Designing a minibinder against GEO02273p1

A leucine stands out from a helix of GEO02273p1, a target protein from Bilateria, with a second leucine beside it and a histidine and an arginine one turn along. Our starting design, a helical minibinder of 64 residues, is modelled against this patch. All the structures and binding changes described here are a computational model's predictions rather than laboratory observations.

Target sequence, possibly one domain of the protein: MSKYDSKYLEEKLKRELQTEYVSVTDESDGCGGKFSAVIVSPAFSGKTLLQKHRLVNSTLAEELKEIHAFSQKSYTPEEWEKVKAQ

Starting binder: SEDEELSREQGEEFLKVIRNPLPEIFKILLRRVRRGEKISLREFKDKYGKDNPDLVEIFEEILQ

Folding the sequences together gives this model.
Amino acid sequence: MSKYDSKYLEEKLKRELQTEYVSVTDESDGCGGKFSAVIVSPAFSGKTLLQKHRLVNSTLAEELKEIHAFSQKSYTPEEWEKVKAQ
Amino acid sequence: SEDEELSREQGEEFLKVIRNPLPEIFKILLRRVRRGEKISLREFKDKYGKDNPDLVEIFEEILQ
């Protein structure tokens, strides 16, 4: 069992990246430390996809030592509005 | 060009960045990187690109 849960990860991302919206889903069957996240933050402004991944990974560097898989979909607020309008 | 291949170091960076919940792709790529086998952008796009456009984008950026 990972000692980090979805709520812990959401709160850390909200604090460190000043997210407008964050949702972390536990995708494990109770044992795995497998998460996916939607992260909306102005901190991603002007960043490429690689740069967004690096920022999130560095933000969660300690936690990712114990998490087996972490999938992210990271948006600026402007990008997020376009995704919602679909 | 699409014939460009990730170096061993770039392949390791790619795996670290994607931290992928898609175990099949991740296992295959990890095995290839550990064996020193290369994968070109063309091969990656052909095999995985339709379902994983974001991974192609990251792959391309690491090549730069």

The binder's fourth helix covers the target's Leu49 and Leu50 using Glu57, Ile58, Glu61 and Ile62. From its first helix, Glu13 forms a salt bridge with target Arg54, Val17 rests on target Leu50 and His53, and Arg19 reaches target Asn57, Leu64 and Phe70. Every substitution below is made in the binder, and each design is built on and compared with the best so far, called the baseline.

Problem: What does E57Y, an aromatic ring in place of an acid on the fourth helix, do?

Solution: E57Y is disfavored by the calculation. Both side chains lie against target Leu49, and binder Asp54 now joins them there. These contacts do not explain the setback, and the baseline stands.

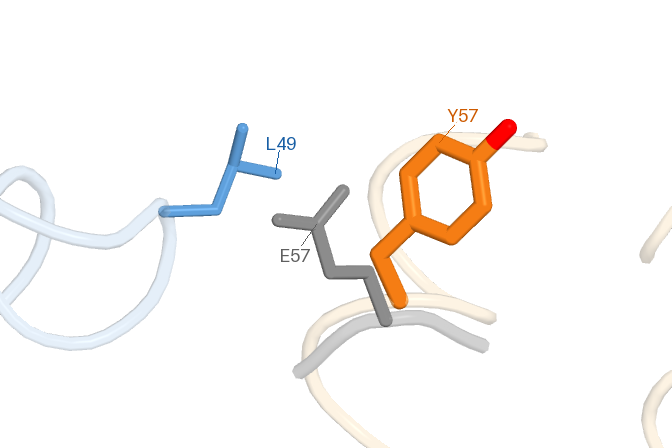
E57Y beside target Leu49, with the old side chain in gray, the new one in orange and the target in blue. Each close-up shows one of several predicted models, with close polar atoms joined by dashes; the description keeps to bonds found in a majority of the models.

Problem: How does the first helix respond to V17L+R19W+N20L?

Solution: The combination is predicted to destabilize the complex greatly. In the baseline, the backbone of binder Val17 hydrogen-bonds to target Asn57, binder Arg19 bonds to the backbone of target Leu64 and Phe70, and binder Asn20 grazes target Ala69. The variant cannot be placed reliably. Added hydrophobic bulk may disrupt this stretch, but no single substitution can be blamed.

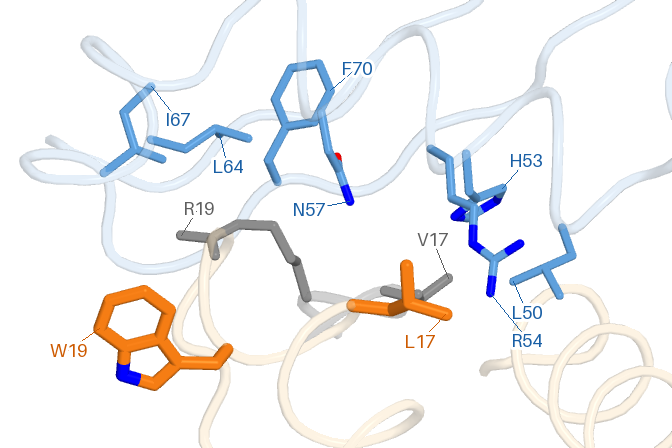
V17L and R19W with target Leu50, His53, Arg54, Asn57, Leu64, Ile67 and Phe70.

Problem: What happens with P21S, at the end of the first helix?

Solution: P21S is expected to enhance affinity and becomes the baseline. The proline only brushes target Ser71, and the serine lightly touches target His53, Phe70 and Ser71. The bigger changes are nearby: binder Asn20 now leans on target Leu64 and makes a backbone-to-backbone hydrogen bond with target Phe70, while binder Pro23 settles on target Ala69.

In exchange, binder Val17 lets go of target Leu50 and Asn57, and binder Arg19 loses its bond to target Leu64. Proline restricts backbone shape, so removing it plausibly lets this segment line up better with the target's strand.

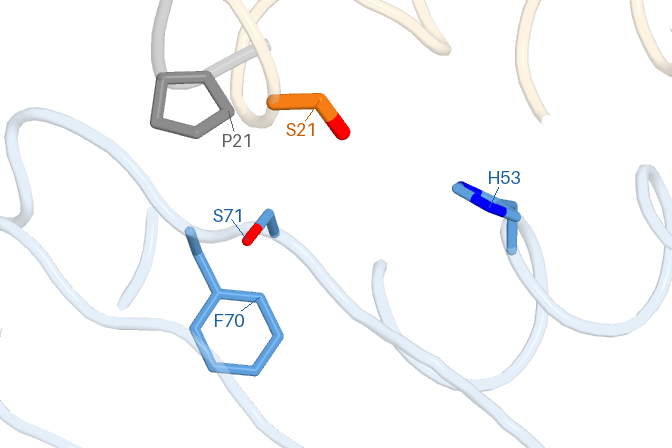
P21S near target His53, Phe70 and Ser71, with the old binder laid onto the new pose.

Problem: What comes of R19I+D54L+E61D, which alters both contacting helices?

Solution: The predicted effect is strongly negative, and no dependable binding arrangement emerges. Binder Arg19 has no lasting contact in this baseline, but binder Asp54 forms a salt bridge with target Lys73, and binder Glu61 hydrogen-bonds to target Thr48 and the backbone of Leu50. Removing one acid and shortening the other could each be costly.

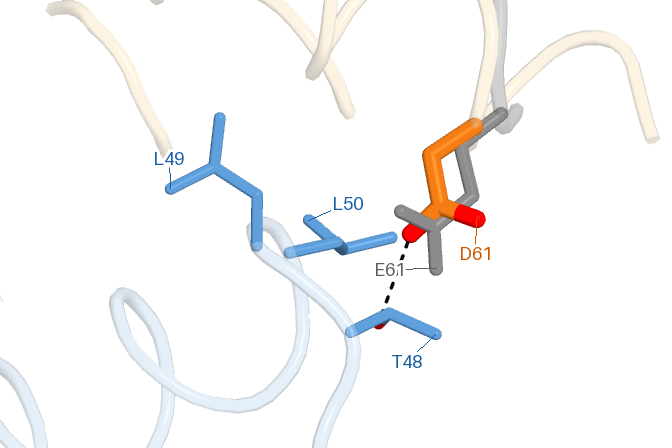
E61D with target Thr48, Leu49 and Leu50.

Problem: How does N20L fare on its own?

Solution: N20L is expected to reduce affinity. The leucine keeps the asparagine's contact with target Leu64 and its backbone bond to target Phe70, and even adds packing against Phe70. A polar amide may simply suit a spot so close to the target's backbone better than a hydrocarbon does.

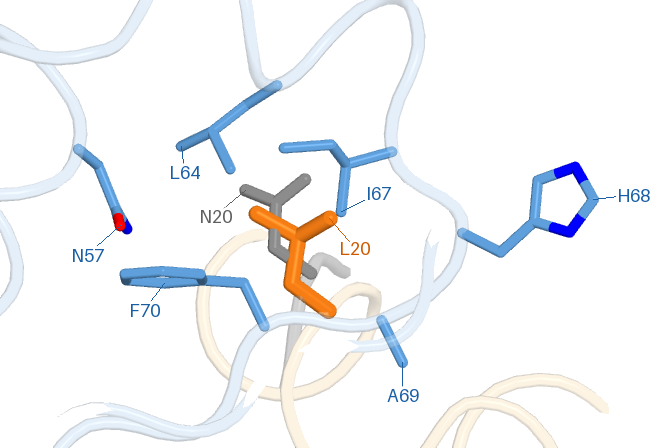
N20L among target Asn57, Leu64, Ile67, His68, Ala69 and Phe70.

Problem: What does the charge reversal K50E do on the third helix?

Solution: The calculation is essentially indifferent to K50E, so the binder keeps its lysine. Neither side chain holds a contact with the target, which probably explains why the charge matters so little.

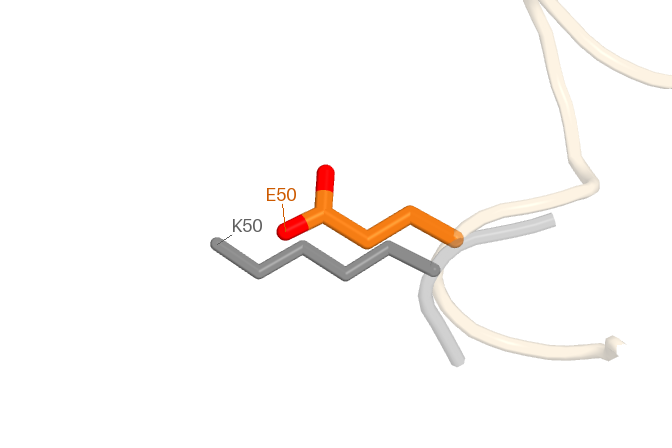
K50E, with no target residue close enough to be drawn.

Problem: What is the effect of V17H+S21T+E61F?

Solution: This design is heavily disfavored by the calculation. In the baseline, binder Val17 sits against target His53, binder Ser21 skims the target's strand, and binder Glu61 bonds to target Thr48 and Leu50. The variant has no trustworthy placement. Phenylalanine cannot make glutamate's hydrogen bonds, though the larger side chains at the other two positions may also contribute.

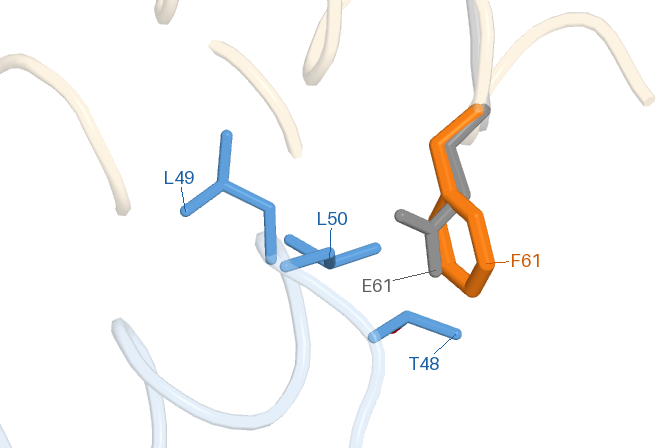
E61F by target Thr48, Leu49 and Leu50, with the variant laid onto the earlier design's pose.

Problem: Where does N20S+E57Q+E61R lead?

Solution: It is predicted to destabilize the complex severely, leaving the binder's position uncertain. The original side chains meet target Leu64, Leu49 and the Thr48 and Leu50 pair, respectively. Arginine puts a hydrogen-bond donor where binder Glu61 offers an acceptor, a plausible cause that this design cannot separate from the other substitutions.

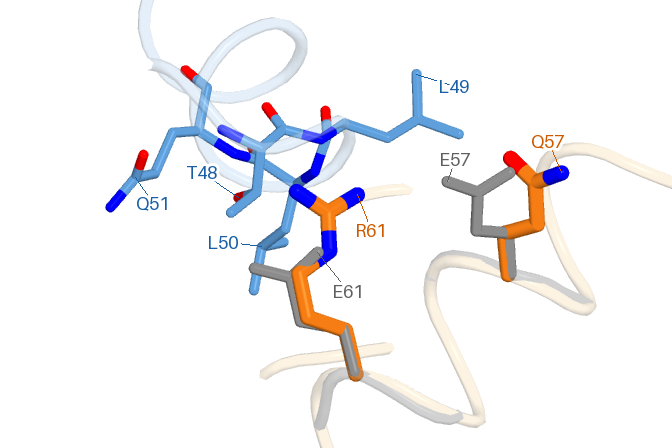
E61R and E57Q by target Thr48, Leu49, Leu50 and Gln51, with the variant superimposed on the earlier design's pose.

Problem: What does E61Y do alone?

Solution: A large reduction in affinity is expected from E61Y, and the model finds no convincing way to seat the binder. This time the loss belongs to one position. Binder Glu61 bonds to target Thr48 and the Leu50 backbone while lying against both residues. This is the start of a target helix, where free backbone NH groups tend to welcome a carboxylate, and tyrosine is probably a poor stand-in.

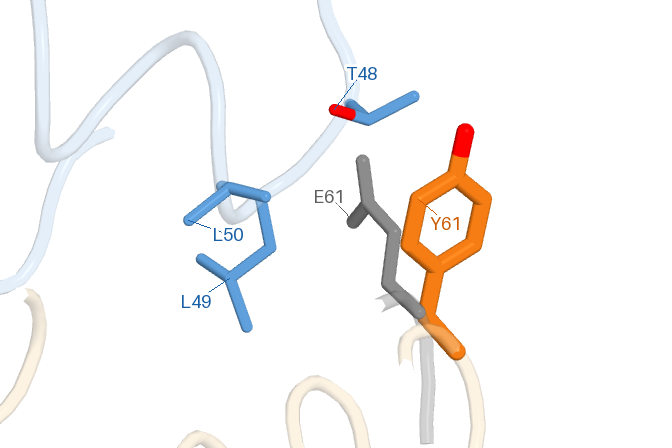
E61Y with target Thr48, Leu49 and Leu50.

Problem: How does the fourth helix take I58N?

Solution: The predicted effect of I58N is sharply negative. Binder Ile58 nestles among target Leu49, Leu50 and His53, whereas the asparagine variant has no reliable bound structure. The likely cost is trading hydrophobic packing for an amide that the leucine side chains cannot hydrogen-bond with.

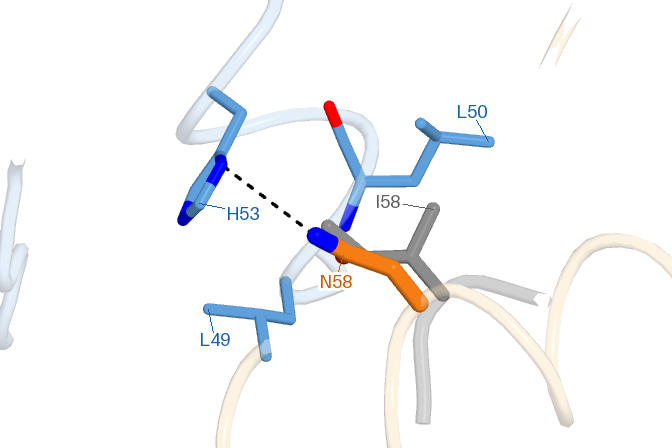
I58N with target Leu49, Leu50 and His53.

Problem: What happens when D54L is the only substitution?

Solution: D54L is strongly disfavored by the calculation. Leucine preserves the aspartate's packing against target Leu49 but gives up the salt bridge to target Lys73. Binder Val17 regains target Leu50 and binder Asn20 bonds to the backbone of target Ile67, yet these gains do not compensate. The charge pair appears to be what counts here.

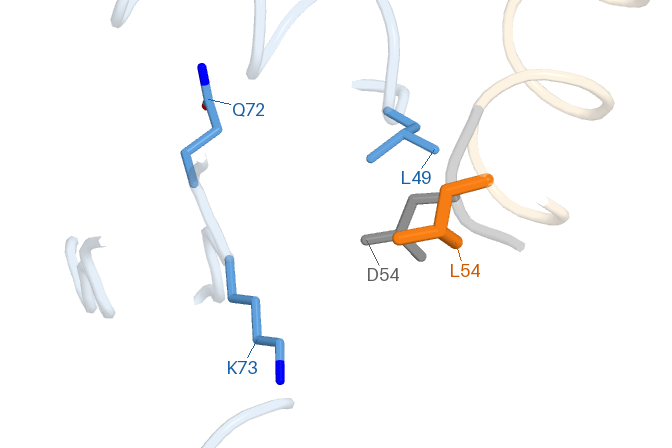
D54L with target Leu49, Gln72 and Lys73.

Problem: How does K16Y+P23D+I62M, spread over three helices, compare?

Solution: It is expected to reduce affinity substantially. Binder Tyr16 presses on target Asn57, which the lysine only grazes, and binder Met62 keeps the isoleucine's contact with target Leu50, but binder Asp23 loses the proline's hold on target Ala69.

The binder also shifts. Its Val17 gains target Leu50 and its Arg19 bonds to the backbone of target Ile67, while its Asn20 parts from target Leu64 and Phe70. Losing the pairing with the strand may be the main cost, though which substitution causes it is unclear.

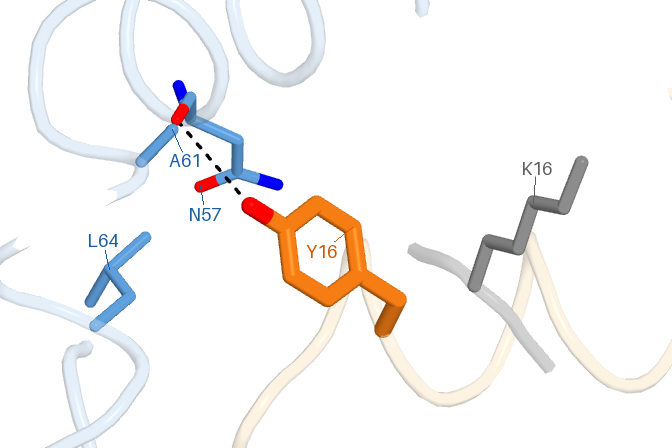
K16Y with target Asn57, Ala61 and Leu64.

Problem: What follows from S21P+R34K+E60K?

Solution: The predicted effect is negative. Binder positions 34 and 60 have no stable target contact before or after. With proline back, the starting arrangement returns: binder Val17 and Arg19 recover their old hydrogen bonds, binder Asn20 leaves target Leu64 and Phe70, and binder Pro23 leaves target Ala69. This mirrors P21S and points to the proline, although the other two substitutions are not tested separately.

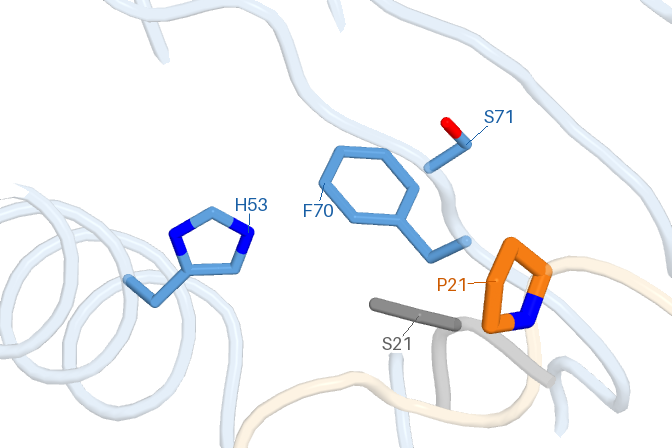
S21P with target His53, Phe70 and Ser71.

Problem: What does I58W, a larger hydrophobic side chain, do?

Solution: I58W is predicted to destabilize the complex greatly. The isoleucine's fit against target Leu49, Leu50 and His53 gives way to a binder that cannot be positioned with confidence. Taken with I58N, this suggests that the position is sensitive to size and shape as well as polarity.

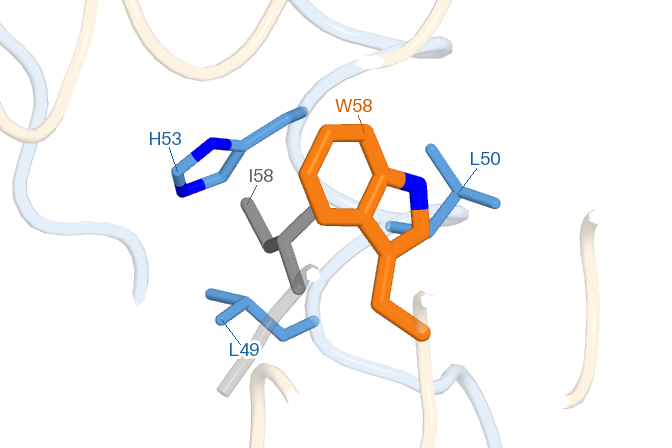
I58W with target Leu49, Leu50 and His53.

Problem: How does D3N+E13F+L55F fare?

Solution: This design is favored by the calculation, and all three substitutions enter the baseline. Binder Phe13 trades the salt bridge with target Arg54 for packing against Arg54 and Leu50. Binder Phe55 reaches target His53, which the leucine does not steadily touch, while binder position 3 stays out of contact.

Elsewhere, binder Val17 moves from target His53 to Leu50, and binder Ser21 gains a hydrogen bond to the backbone of target Phe70. An aromatic ring against histidine is an appealing explanation, but the credit belongs to the set.

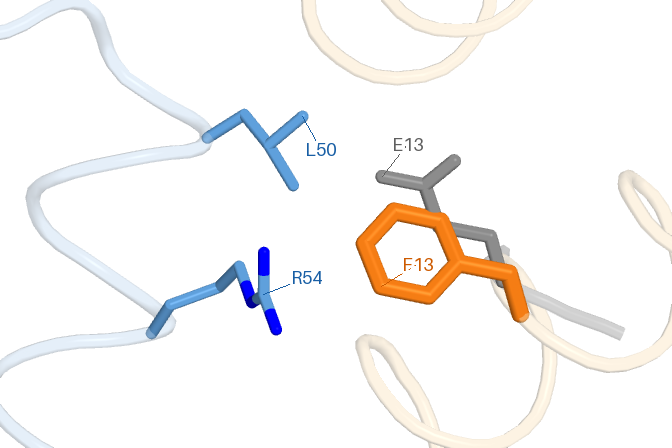
E13F with target Leu50 and Arg54.

Problem: What does removing a charge with E57Q do?

Solution: Predicted affinity is about the same with E57Q, and the baseline keeps Glu57. Glutamine lies against target Leu49 just as glutamate does. Since tyrosine is disfavored here in the starting design, shape may matter more than charge.

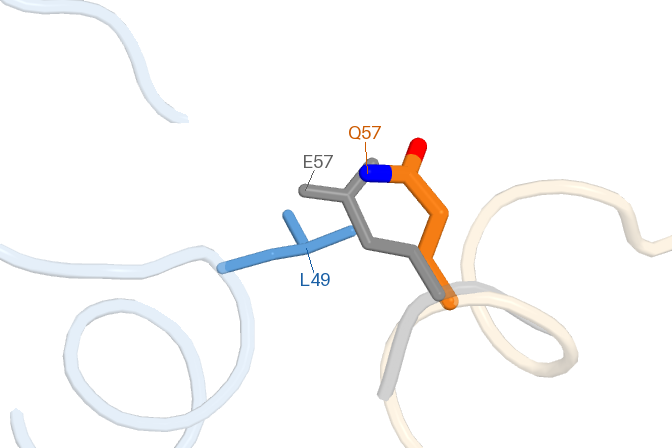
E57Q beside target Leu49.

Problem: What is the result of F13L+V17A+I62L, all near target Leu50?

Solution: The predicted effect is neutral, and the baseline is unchanged. Binder Leu13 and Ala17 give up their predecessors' packing and only skim the target, while binder Leu62 sits more firmly on target Leu50 than the isoleucine now does. Either losses and gains cancel, or these contacts contribute little.

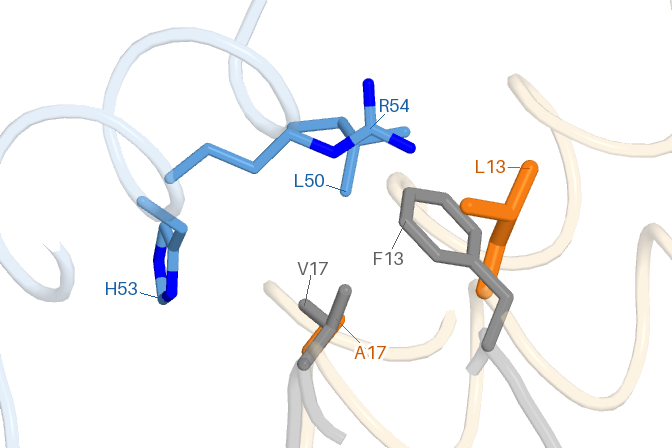
V17A and F13L with target Leu50, His53 and Arg54.

Problem: What happens with F13D, a short acid in place of the ring?

Solution: F13D is predicted to stabilize the complex and is carried forward. Aspartate exchanges the ring's packing on target Leu50 and Arg54 for a salt bridge with Arg54. Binder Asn20 also gains a bond to the backbone of target Ile67, and binder Ile62 closes onto target Leu50. The arginine seems better served by an opposite charge, which suggests that the earlier gain with E13F may owe more to its companions. Aspartate and glutamate are never compared directly here.

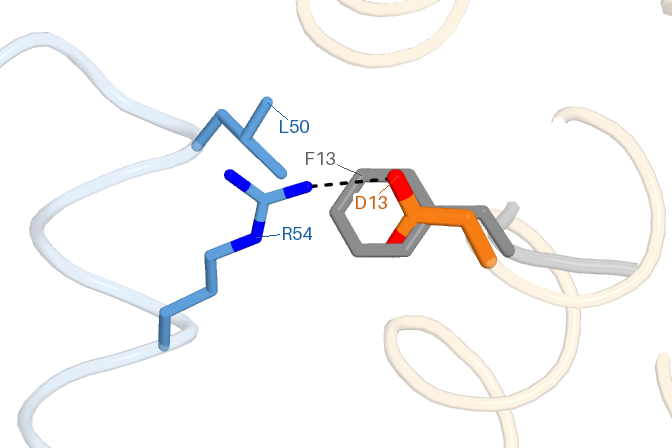
F13D with target Leu50 and Arg54.

The best design overall is D3N+E13D+P21S+L55F relative to the start, and it is expected to have much higher affinity than the starting binder.

Final binder: SENEELSREQGEDFLKVIRNSLPEIFKILLRRVRRGEKISLREFKDKYGKDNPDFVEIFEEILQ

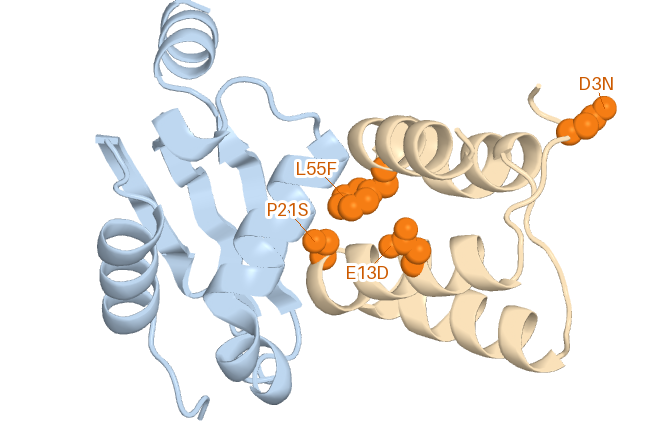
The whole final complex, with the target in pale blue, the binder in pale orange and the side chains that differ from the start as orange spheres.

So what does this target want? The predictions favor a fitted hydrophobic center on target Leu49, Leu50 and His53. Binder Ile58 is its core, with Val17, Phe55 and Ile62 around it and either glutamate or glutamine at position 57. At the rim they favor acids: binder Glu61 at the helix start by target Thr48, binder Asp54 facing target Lys73, and binder Asp13 facing target Arg54. Along the target's strand, they favor binder Asn20 and Ser21, small polar residues that hydrogen-bond to the backbone of target Phe70, with binder Pro23 resting on target Ala69.

In the binder, the calculation argues against asparagine or tryptophan at position 58, tyrosine at 57, leucine at 20 and proline at 21. It also argues against giving up Asp54 or Glu61, since every design that replaces either has a large predicted loss of affinity.